The target is an acyl carrier protein from the FCB group of bacteria.

Target sequence: MTEPSQDRVRTGIRDAFRRIAPEVDLESIDPSANLREEADLDSVDALNLIVLLDENLGVEIPESDYDQITTLADMRRYLTARIPGG

Starting minibinder sequence: DDEDDEERRRRIRRKIRELARRLGLDELARRLGVVFQVWFGADDEDDREEAREVLEVLREEREEARRQ

Structure prediction before any mutation:
């Protein structure tokens, strides 16, 4: 029912945020709101998040796709569709 | 307030140096430009000020690397 890849994605995002903005409570963020504004990320943090998602989940996000991950909901959907199956 | 600005600039420089070791300065600059356009608003004064500071630090790091 619940796919294991959805669990990996949620964990990978949480682990990335623990490194870049540990004060952020992801469960309190509106999943459809602009993530940068809700988490108060600076531009270097935002890029570091993208790099950490690649490290944590094995998903390289091309620059042309950066506009597809600006909310938690979009980020989760994007990564779930693209994580390596094994 | 001035002390807070210095601390923020030092944190930005440290983050830039760490990412540059992983990506290289040219790749970092290119990706960061896209982040500014996509994730940050040009009409927000705080976003514009951050962009100027980050770009200034990045320019300094690129110039230093060219001397090496």
């Amino acid at each position: 029912m619940t796919e294991p890849s959805q669990d990996r994605v949620r964990t990978g995002i949480r682990d990335a945020f623990r490194r870049i903005a540990p004060e952020v409570d992801l469960e309190s963020i509106d999943p459809s709101a602009n993530l940068r504004e809700e988490a108060d990320l600076d531009s270097v943090d935002a890029l570091n998040l993208i790099v950490l998602l690649d490290e944590n989940l094995g998903v390289e996000i091309p620059e042309s796709d950066y506009d597809q991950i600006t909310t938690l909901a979009d980020m989760r959907r994007y990564l779930t569709a693209r994580i390596p199956g094994g | 307030d001035d002390e807070d600005d210095e601390e923020r600039r030092r944190r930005i420089r440290r983050k830039i140096r760490e990412l540059a070791r992983r990506l290289g300065l040219d790749e970092l600059a290119r990706r960061l430009g896209v982040v500014f356009q996509v994730w940050f608003g040009a009409d927000d004064e705080d976003d514009r000020e951050e962009a100027r500071e980050v770009l200034e630090v990045l320019r300094e790091e690129r110039e230093e690397a060219r001397r090496q």

All structures and outcomes described here are computed predictions, with no binding measurements behind them.

## Variant 1: Leu28Thr

Leu28, in the binder's second helix, only grazes target Leu47. With Leu28Thr, the modelled interface is essentially unchanged. Threonine grazes the same residue, suggesting that this position contributes little. The starting design remains the current lead.

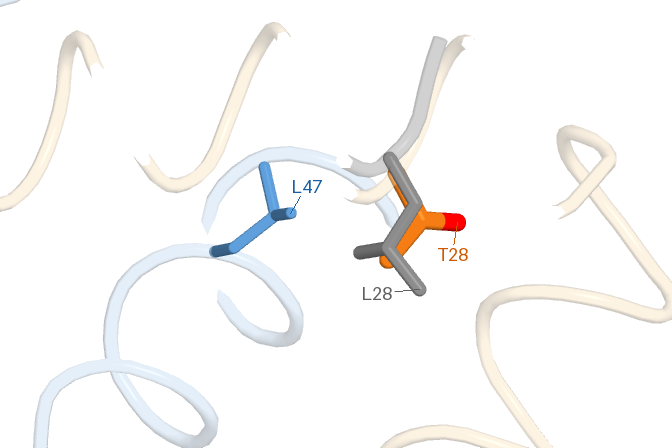
Leu28Thr beside target Leu47, with the old side chain in gray, the new one in orange and the target in blue. These views use one predicted model apiece and draw its polar contacts as dashes; the text counts only contacts that most of the models share.

## Variant 2: Leu19Met

Binder Leu19, in the first helix, rests against target Leu47, Asn48 and Val51. Leu19Met leaves the modelled interface about as it was and is not kept. Methionine loses the Leu47 contact, while binder Arg22 gains a hydrogen bond to target Asn48, which may compensate.

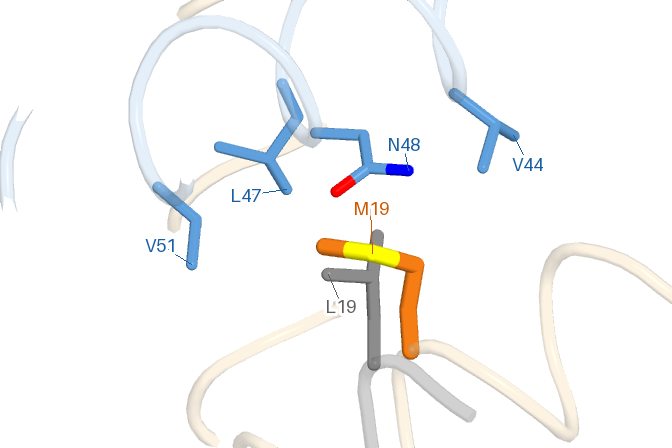
Leu19Met with target Val44, Leu47, Asn48 and Val51.

## Variant 3: Leu19Tyr

Leu19Tyr puts an aromatic ring in place of the same leucine against target Leu47, Asn48 and Val51. The modelled interface deteriorates sharply. Tyrosine touches target Val44 and hydrogen-bonds to Asn48, but leaves Leu47 and Val51. The ring probably fits this nonpolar patch poorly.

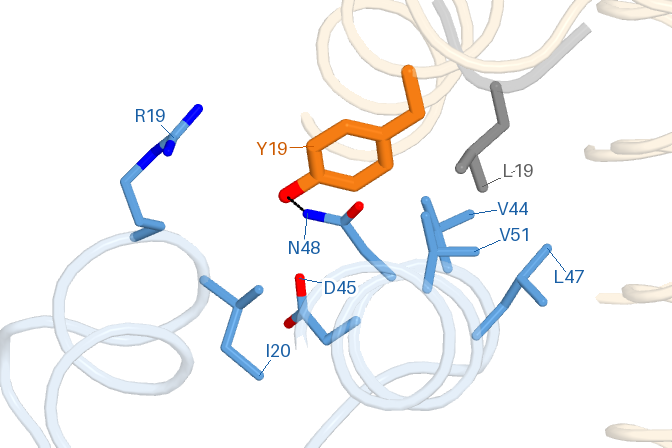
Leu19Tyr among target residues including Val44, Leu47, Asn48 and Val51.

## Variant 4: Leu23Asn and Glu50Ile

Leu23Asn alters a first-helix contact with target Val51. Glu50Ile removes a third-helix acid that hydrogen-bonds to target Ser43 and lies against the like-charged Asp42. Together they make the modelled interface deteriorate greatly.

Asn23 scarcely reaches Val51, Ile50 touches Asp42 and Ser43 without hydrogen bonds, and binder Asp47 loses its salt bridge to target Arg36. Weaker packing on Val51 is a plausible cause, but the mutations' effects cannot be separated.

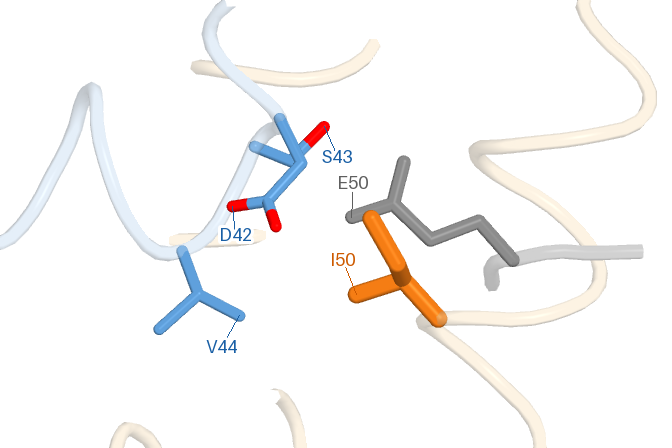
Glu50Ile near target Asp42, Ser43 and Val44, with the old binder superimposed on the new pose.

## Variant 5: Leu19Met and Glu50Gln

Leu19Met returns to the patch around target Leu47, now with Glu50Gln, which neutralizes the acid beside target Asp42 and Ser43. The modelled interface holds steady, and neither mutation is kept. Met19 retains leucine's partners, while Gln50 still touches Asp42 and hydrogen-bonds to the Ser43 backbone. The charge at binder position 50 appears dispensable.

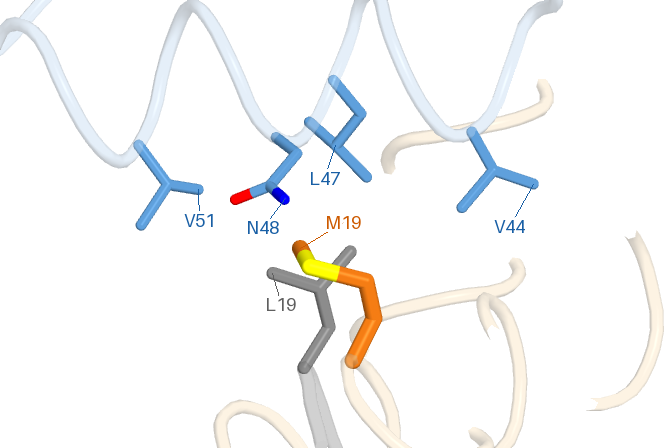
Leu19Met facing target Val44, Leu47, Asn48 and Val51.

## Variant 6: Arg22Lys

Binder Arg22, in the first helix, forms a salt bridge with target Glu55. With Arg22Lys the modelled interface improves, and this variant becomes the current lead. Lysine keeps the bridge and also packs against Glu55, despite approaching the positive target Arg19. Its slimmer tip may settle against the acid more easily.

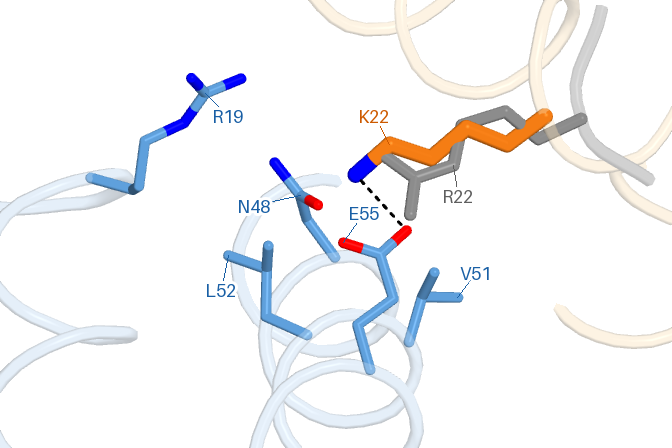
Arg22Lys with target Arg19, Asn48, Val51, Leu52 and Glu55.

## Variant 7: Val34Ser

Val34Ser replaces a second-helix valine lying against target Glu63 and Tyr66. There is no appreciable change in the modelled interface, so the current lead stands. Serine keeps both contacts and hydrogen-bonds to Glu63, perhaps just offsetting the loss of nonpolar surface.

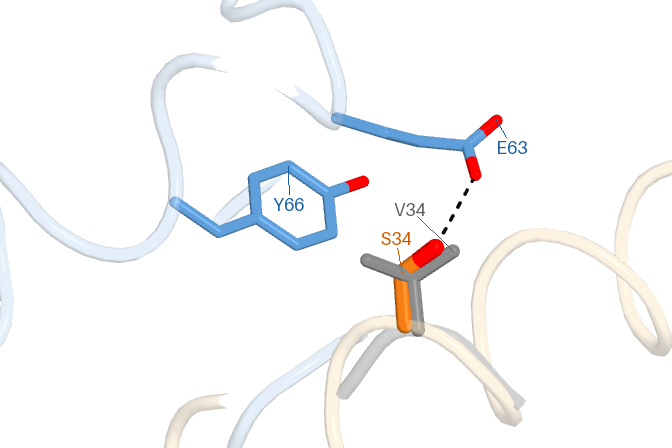
Val34Ser beside target Glu63 and Tyr66.

## Variant 8: Leu19Phe

Leu19Phe swaps the leucine on target Leu47, Asn48 and Val51 for a wholly nonpolar ring. The modelled interface deteriorates severely. Phenylalanine keeps those partners and adds target Val44, but binder Ile16 loses Val44 and binder Lys15 no longer packs against target Asp45. As with tyrosine, a rigid ring seems the wrong shape.

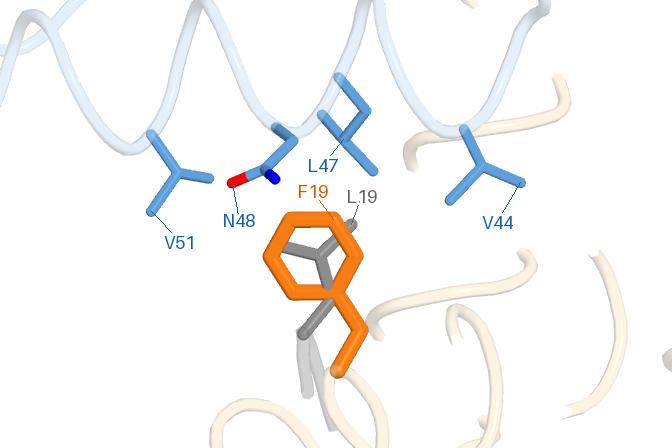
Leu19Phe with target Val44, Leu47, Asn48 and Val51.

## Variant 9: Leu23Asn and Phe36Asp

Leu23Asn again alters the contact with target Val51, while Phe36Asp removes a second-helix ring resting on target Ser43. The modelled interface deteriorates. Neither new residue keeps a stable target contact, and binder Glu50 loses its hydrogen bond to the Ser43 backbone. Lost packing at either site could be responsible.

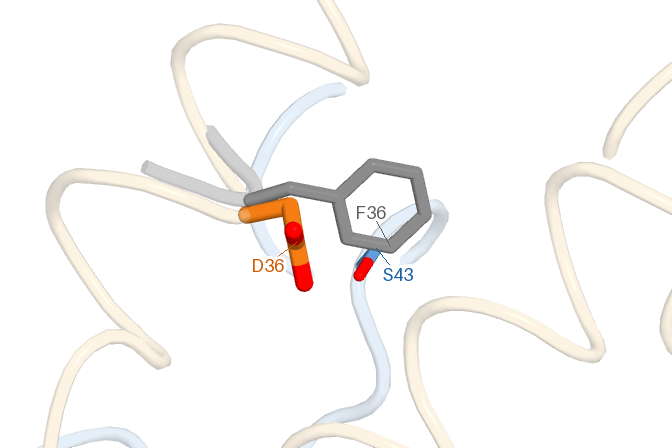
Phe36Asp beside target Ser43.

## Variant 10: Leu19Ser

Leu19Ser exchanges the leucine covering target Leu47, Asn48 and Val51 for a small polar residue. A large deterioration of the modelled interface follows. Serine offers only a hydrogen bond to Asn48, which apparently cannot replace hydrophobic packing.

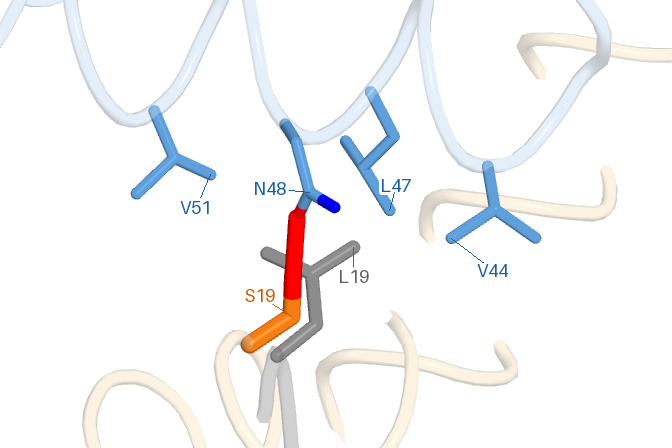
Leu19Ser opposite target Val44, Leu47, Asn48 and Val51.

## Variant 11: Leu23Lys and Arg30Gln

Leu23Lys puts a charge where leucine meets target Val51, and Arg30Gln neutralizes a second-helix residue salt-bridged to target Glu63. The modelled interface deteriorates sharply. Lys23 still touches Val51, but Gln30 hardly reaches Glu63. The cost may come from the broken bridge, from charge beside a nonpolar surface, or from both.

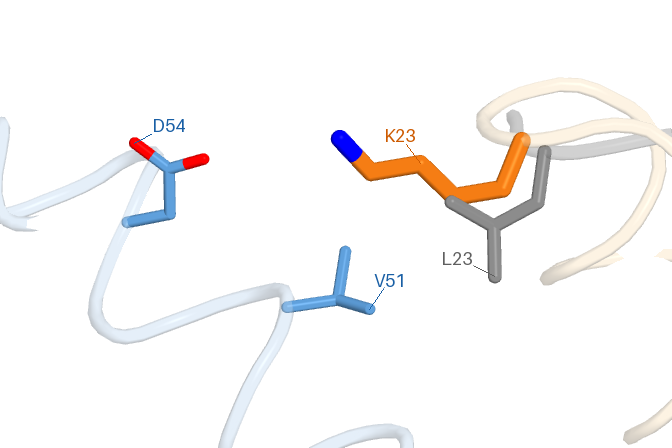
Leu23Lys near target Val51 and Asp54.

## Variant 12: Lys22Val and Phe40Tyr

Lys22Val replaces the lysine paired with target Glu55. Phe40Tyr adds a hydroxyl to a loop residue touching target Arg36, Asp42 and Ser43. Here the modelled interface deteriorates.

Val22 loses the salt bridge and merely brushes target Val51. Tyr40 hydrogen-bonds to the Ser43 backbone but leaves Asp42, and binder Val35 loses target Leu47. The missing bridge probably matters, although either mutation could contribute.

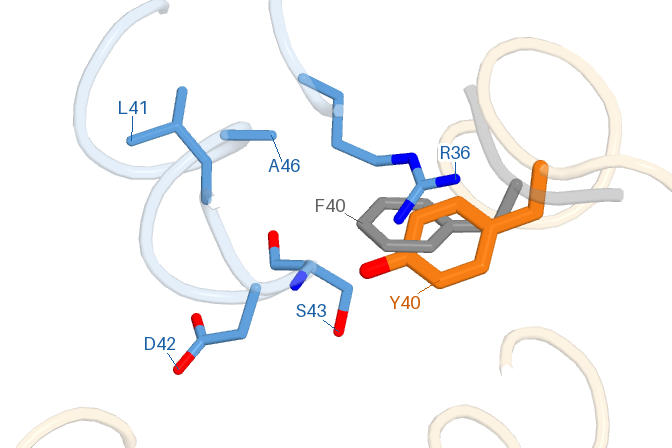
Phe40Tyr with target Arg36, Leu41, Asp42, Ser43 and Ala46.

## Variant 13: Lys15His and Arg30Lys

Lys15His changes a first-helix lysine that touches target Val44 and forms salt bridges with Asp42 and Asp45. Arg30Lys changes the partner of target Glu63. The modelled interface deteriorates greatly.

Lys30 preserves its bridge, whereas His15 keeps only the Val44 contact and a hydrogen bond to Asp45. Short and mostly uncharged, histidine is the likelier cause, though it is not tested alone.

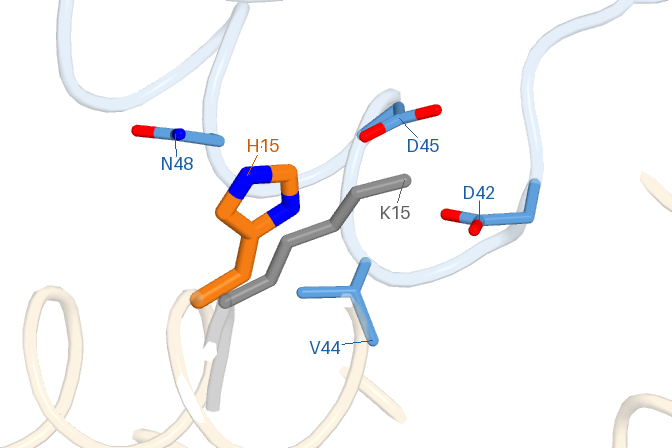
Lys15His with target Asp42, Val44, Asp45 and Asn48.

## Variant 14: Leu32Met, Val34Ser and Val38Thr

These mutations all lie in the second helix: Leu32Met where the binder touches target Ser43 and Leu47, Val34Ser at target Glu63 and Tyr66, and Val38Thr at target Tyr66 and Asp67. The modelled interface improves, and all three enter the current lead.

Each position keeps its partners, while Met32 also reaches target Val44 and Ser34 hydrogen-bonds to Glu63. Methionine's reach may help, as may threonine's polarity beside Asp67. Val34Ser alone makes little difference, so the gain likely involves one or both of the others.

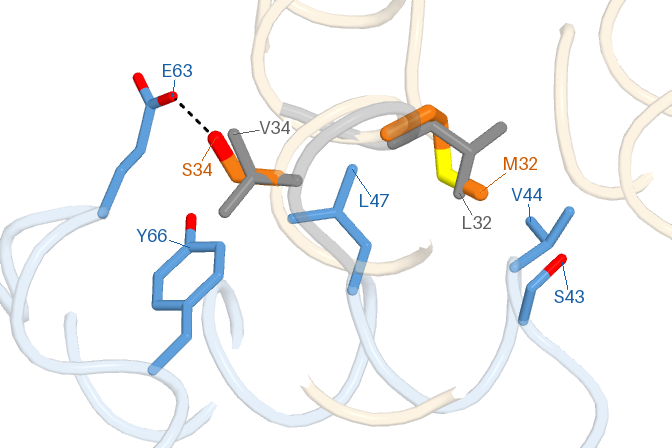
Leu32Met and Val34Ser with target Ser43, Val44, Leu47, Glu63 and Tyr66.

## Variant 15: Lys15Phe and Val35Ser

Lys15Phe removes the charge paired with target Asp42 and Asp45. Val35Ser replaces a second-helix valine nestled among target Ser43, Leu47 and Tyr66. The modelled interface deteriorates severely. The binder can no longer be placed reliably, so its new contacts are unknown. Losing salt bridges and central nonpolar packing together is a plausible explanation.

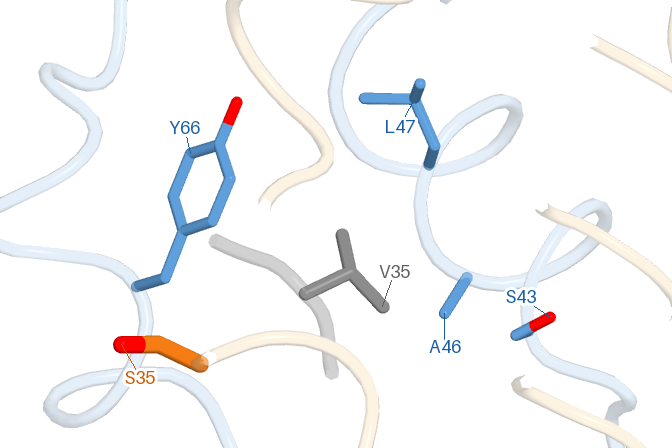
Val35Ser near target Ser43, Ala46, Leu47 and Tyr66, with the variant superimposed on the earlier design's pose.

## Variant 16: Val35Ala and Phe36Trp

Val35Ala shrinks the valine among target Ser43, Leu47 and Tyr66, while Phe36Trp enlarges the neighboring ring on Ser43. The modelled interface deteriorates by a wide margin.

Trp36 touches target Ser43, Val44 and Leu47 and hydrogen-bonds to the Ser43 backbone. However, Ala35 only skims target Glu63 and Tyr66, and binder Arg31 and Ser34 lose their packing against Glu63. Redistributing bulk may unseat the second helix.

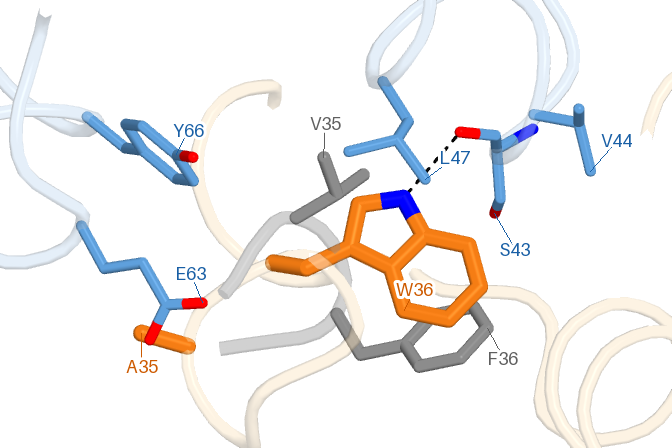
Val35Ala and Phe36Trp with target Ser43, Val44, Leu47, Glu63 and Tyr66, with the old binder superimposed on the new pose.

## Variant 17: Asp46Glu

Binder Asp46, in the third helix, has no lasting contact with the target. Asp46Glu leaves the modelled interface much the same and is not kept. Glutamate finds no partner either, which probably explains the indifference.

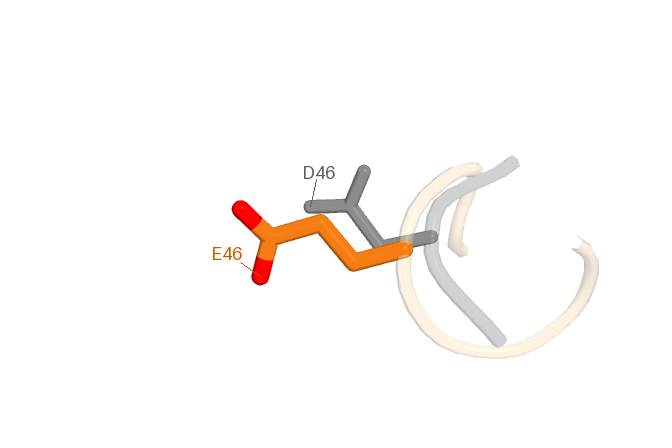
Asp46Glu, with no target residue near enough to show.

## Variant 18: Leu19Lys and Glu50Pro

Leu19Lys brings a charge to the leucine's site on target Leu47, Asn48 and Val51. Glu50Pro replaces the acid that touches target Asp42 and hydrogen-bonds to Ser43. The modelled interface deteriorates sharply.

Lys19 engages only Asn48 and Pro50 only Asp42, although binder Asp44 gains a salt bridge to target Arg36. Uncovering the nonpolar patch is probably costly, and proline may also disturb the third helix.

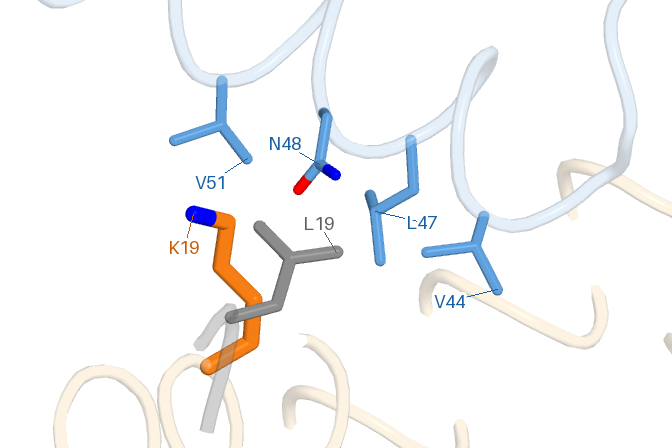
Leu19Lys with target Val44, Leu47, Asn48 and Val51.

## Variant 19: Gly41Pro and Glu50Val

Gly41Pro changes a loop glycine with no stable target contact, and Glu50Val replaces the acid beside target Asp42 and Ser43. The modelled interface improves, and both mutations are kept.

Pro41 also lacks a stable contact, and Val50 just brushes target Asp42, Ser43 and Val44. Binder Phe40 gains target Ala46, while binder Lys15 and Val54 lose Val44. These contacts do not readily explain the gain. Proline may stiffen the loop and valine may relieve repulsion from Asp42, though removing that charge brings no evident benefit in earlier variants.

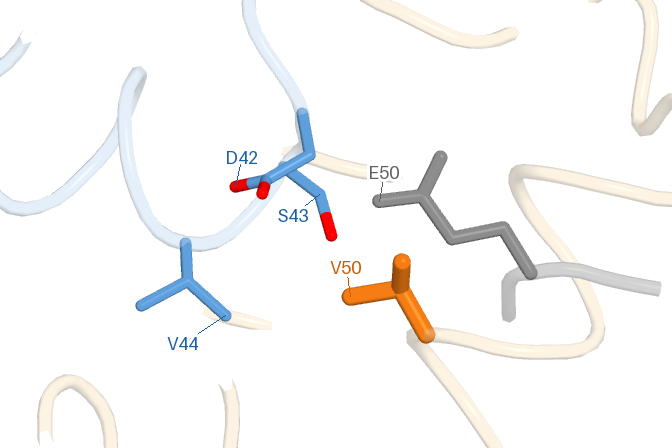
Glu50Val near target Asp42, Ser43 and Val44.

## The resulting design

Variant 19 is the best design overall. It carries Arg22Lys, Leu32Met, Val34Ser, Val38Thr, Gly41Pro and Glu50Val, and its confidently modelled interface is greatly improved over the start.

Final sequence: DDEDDEERRRRIRRKIRELARKLGLDELARRMGSVFQTWFPADDEDDREVAREVLEVLREEREEARRQ

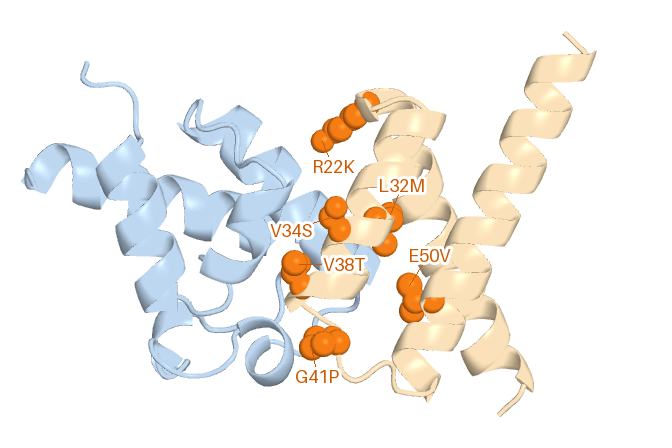
The final complex, with the target in pale blue, the binder in pale orange and side chains that differ from the start as orange spheres.

The predictions favor a binder that covers the target's Leu47 and Val51 with aliphatic side chains. The evidence is clearest at binder position 19, where leucine or methionine fits, while aromatic rings and serine fare far worse. Binder Leu23, Val35 and Phe36 also seem worth keeping, though they are changed only in combinations. Binder Trp39 and Phe40 extend the interface over target Arg36 and Ala46; the tryptophan is never mutated, so its importance is inferred from contacts alone.

Around this core, the predictions favor positive charges facing the target's acids: binder Lys15 at Asp42 and Asp45, Lys22 at Glu55, and Arg30 at Glu63. Every variant that removes one of these charges deteriorates, although each carries a second mutation. Binder Met32 with the small polar Ser34 and Thr38 is favored as a group, as is Pro41 with Val50. The changes to avoid, according to the models, are breaking those salt bridges, putting a ring at position 19, and trading well-fitted nonpolar packing for an isolated hydrogen bond.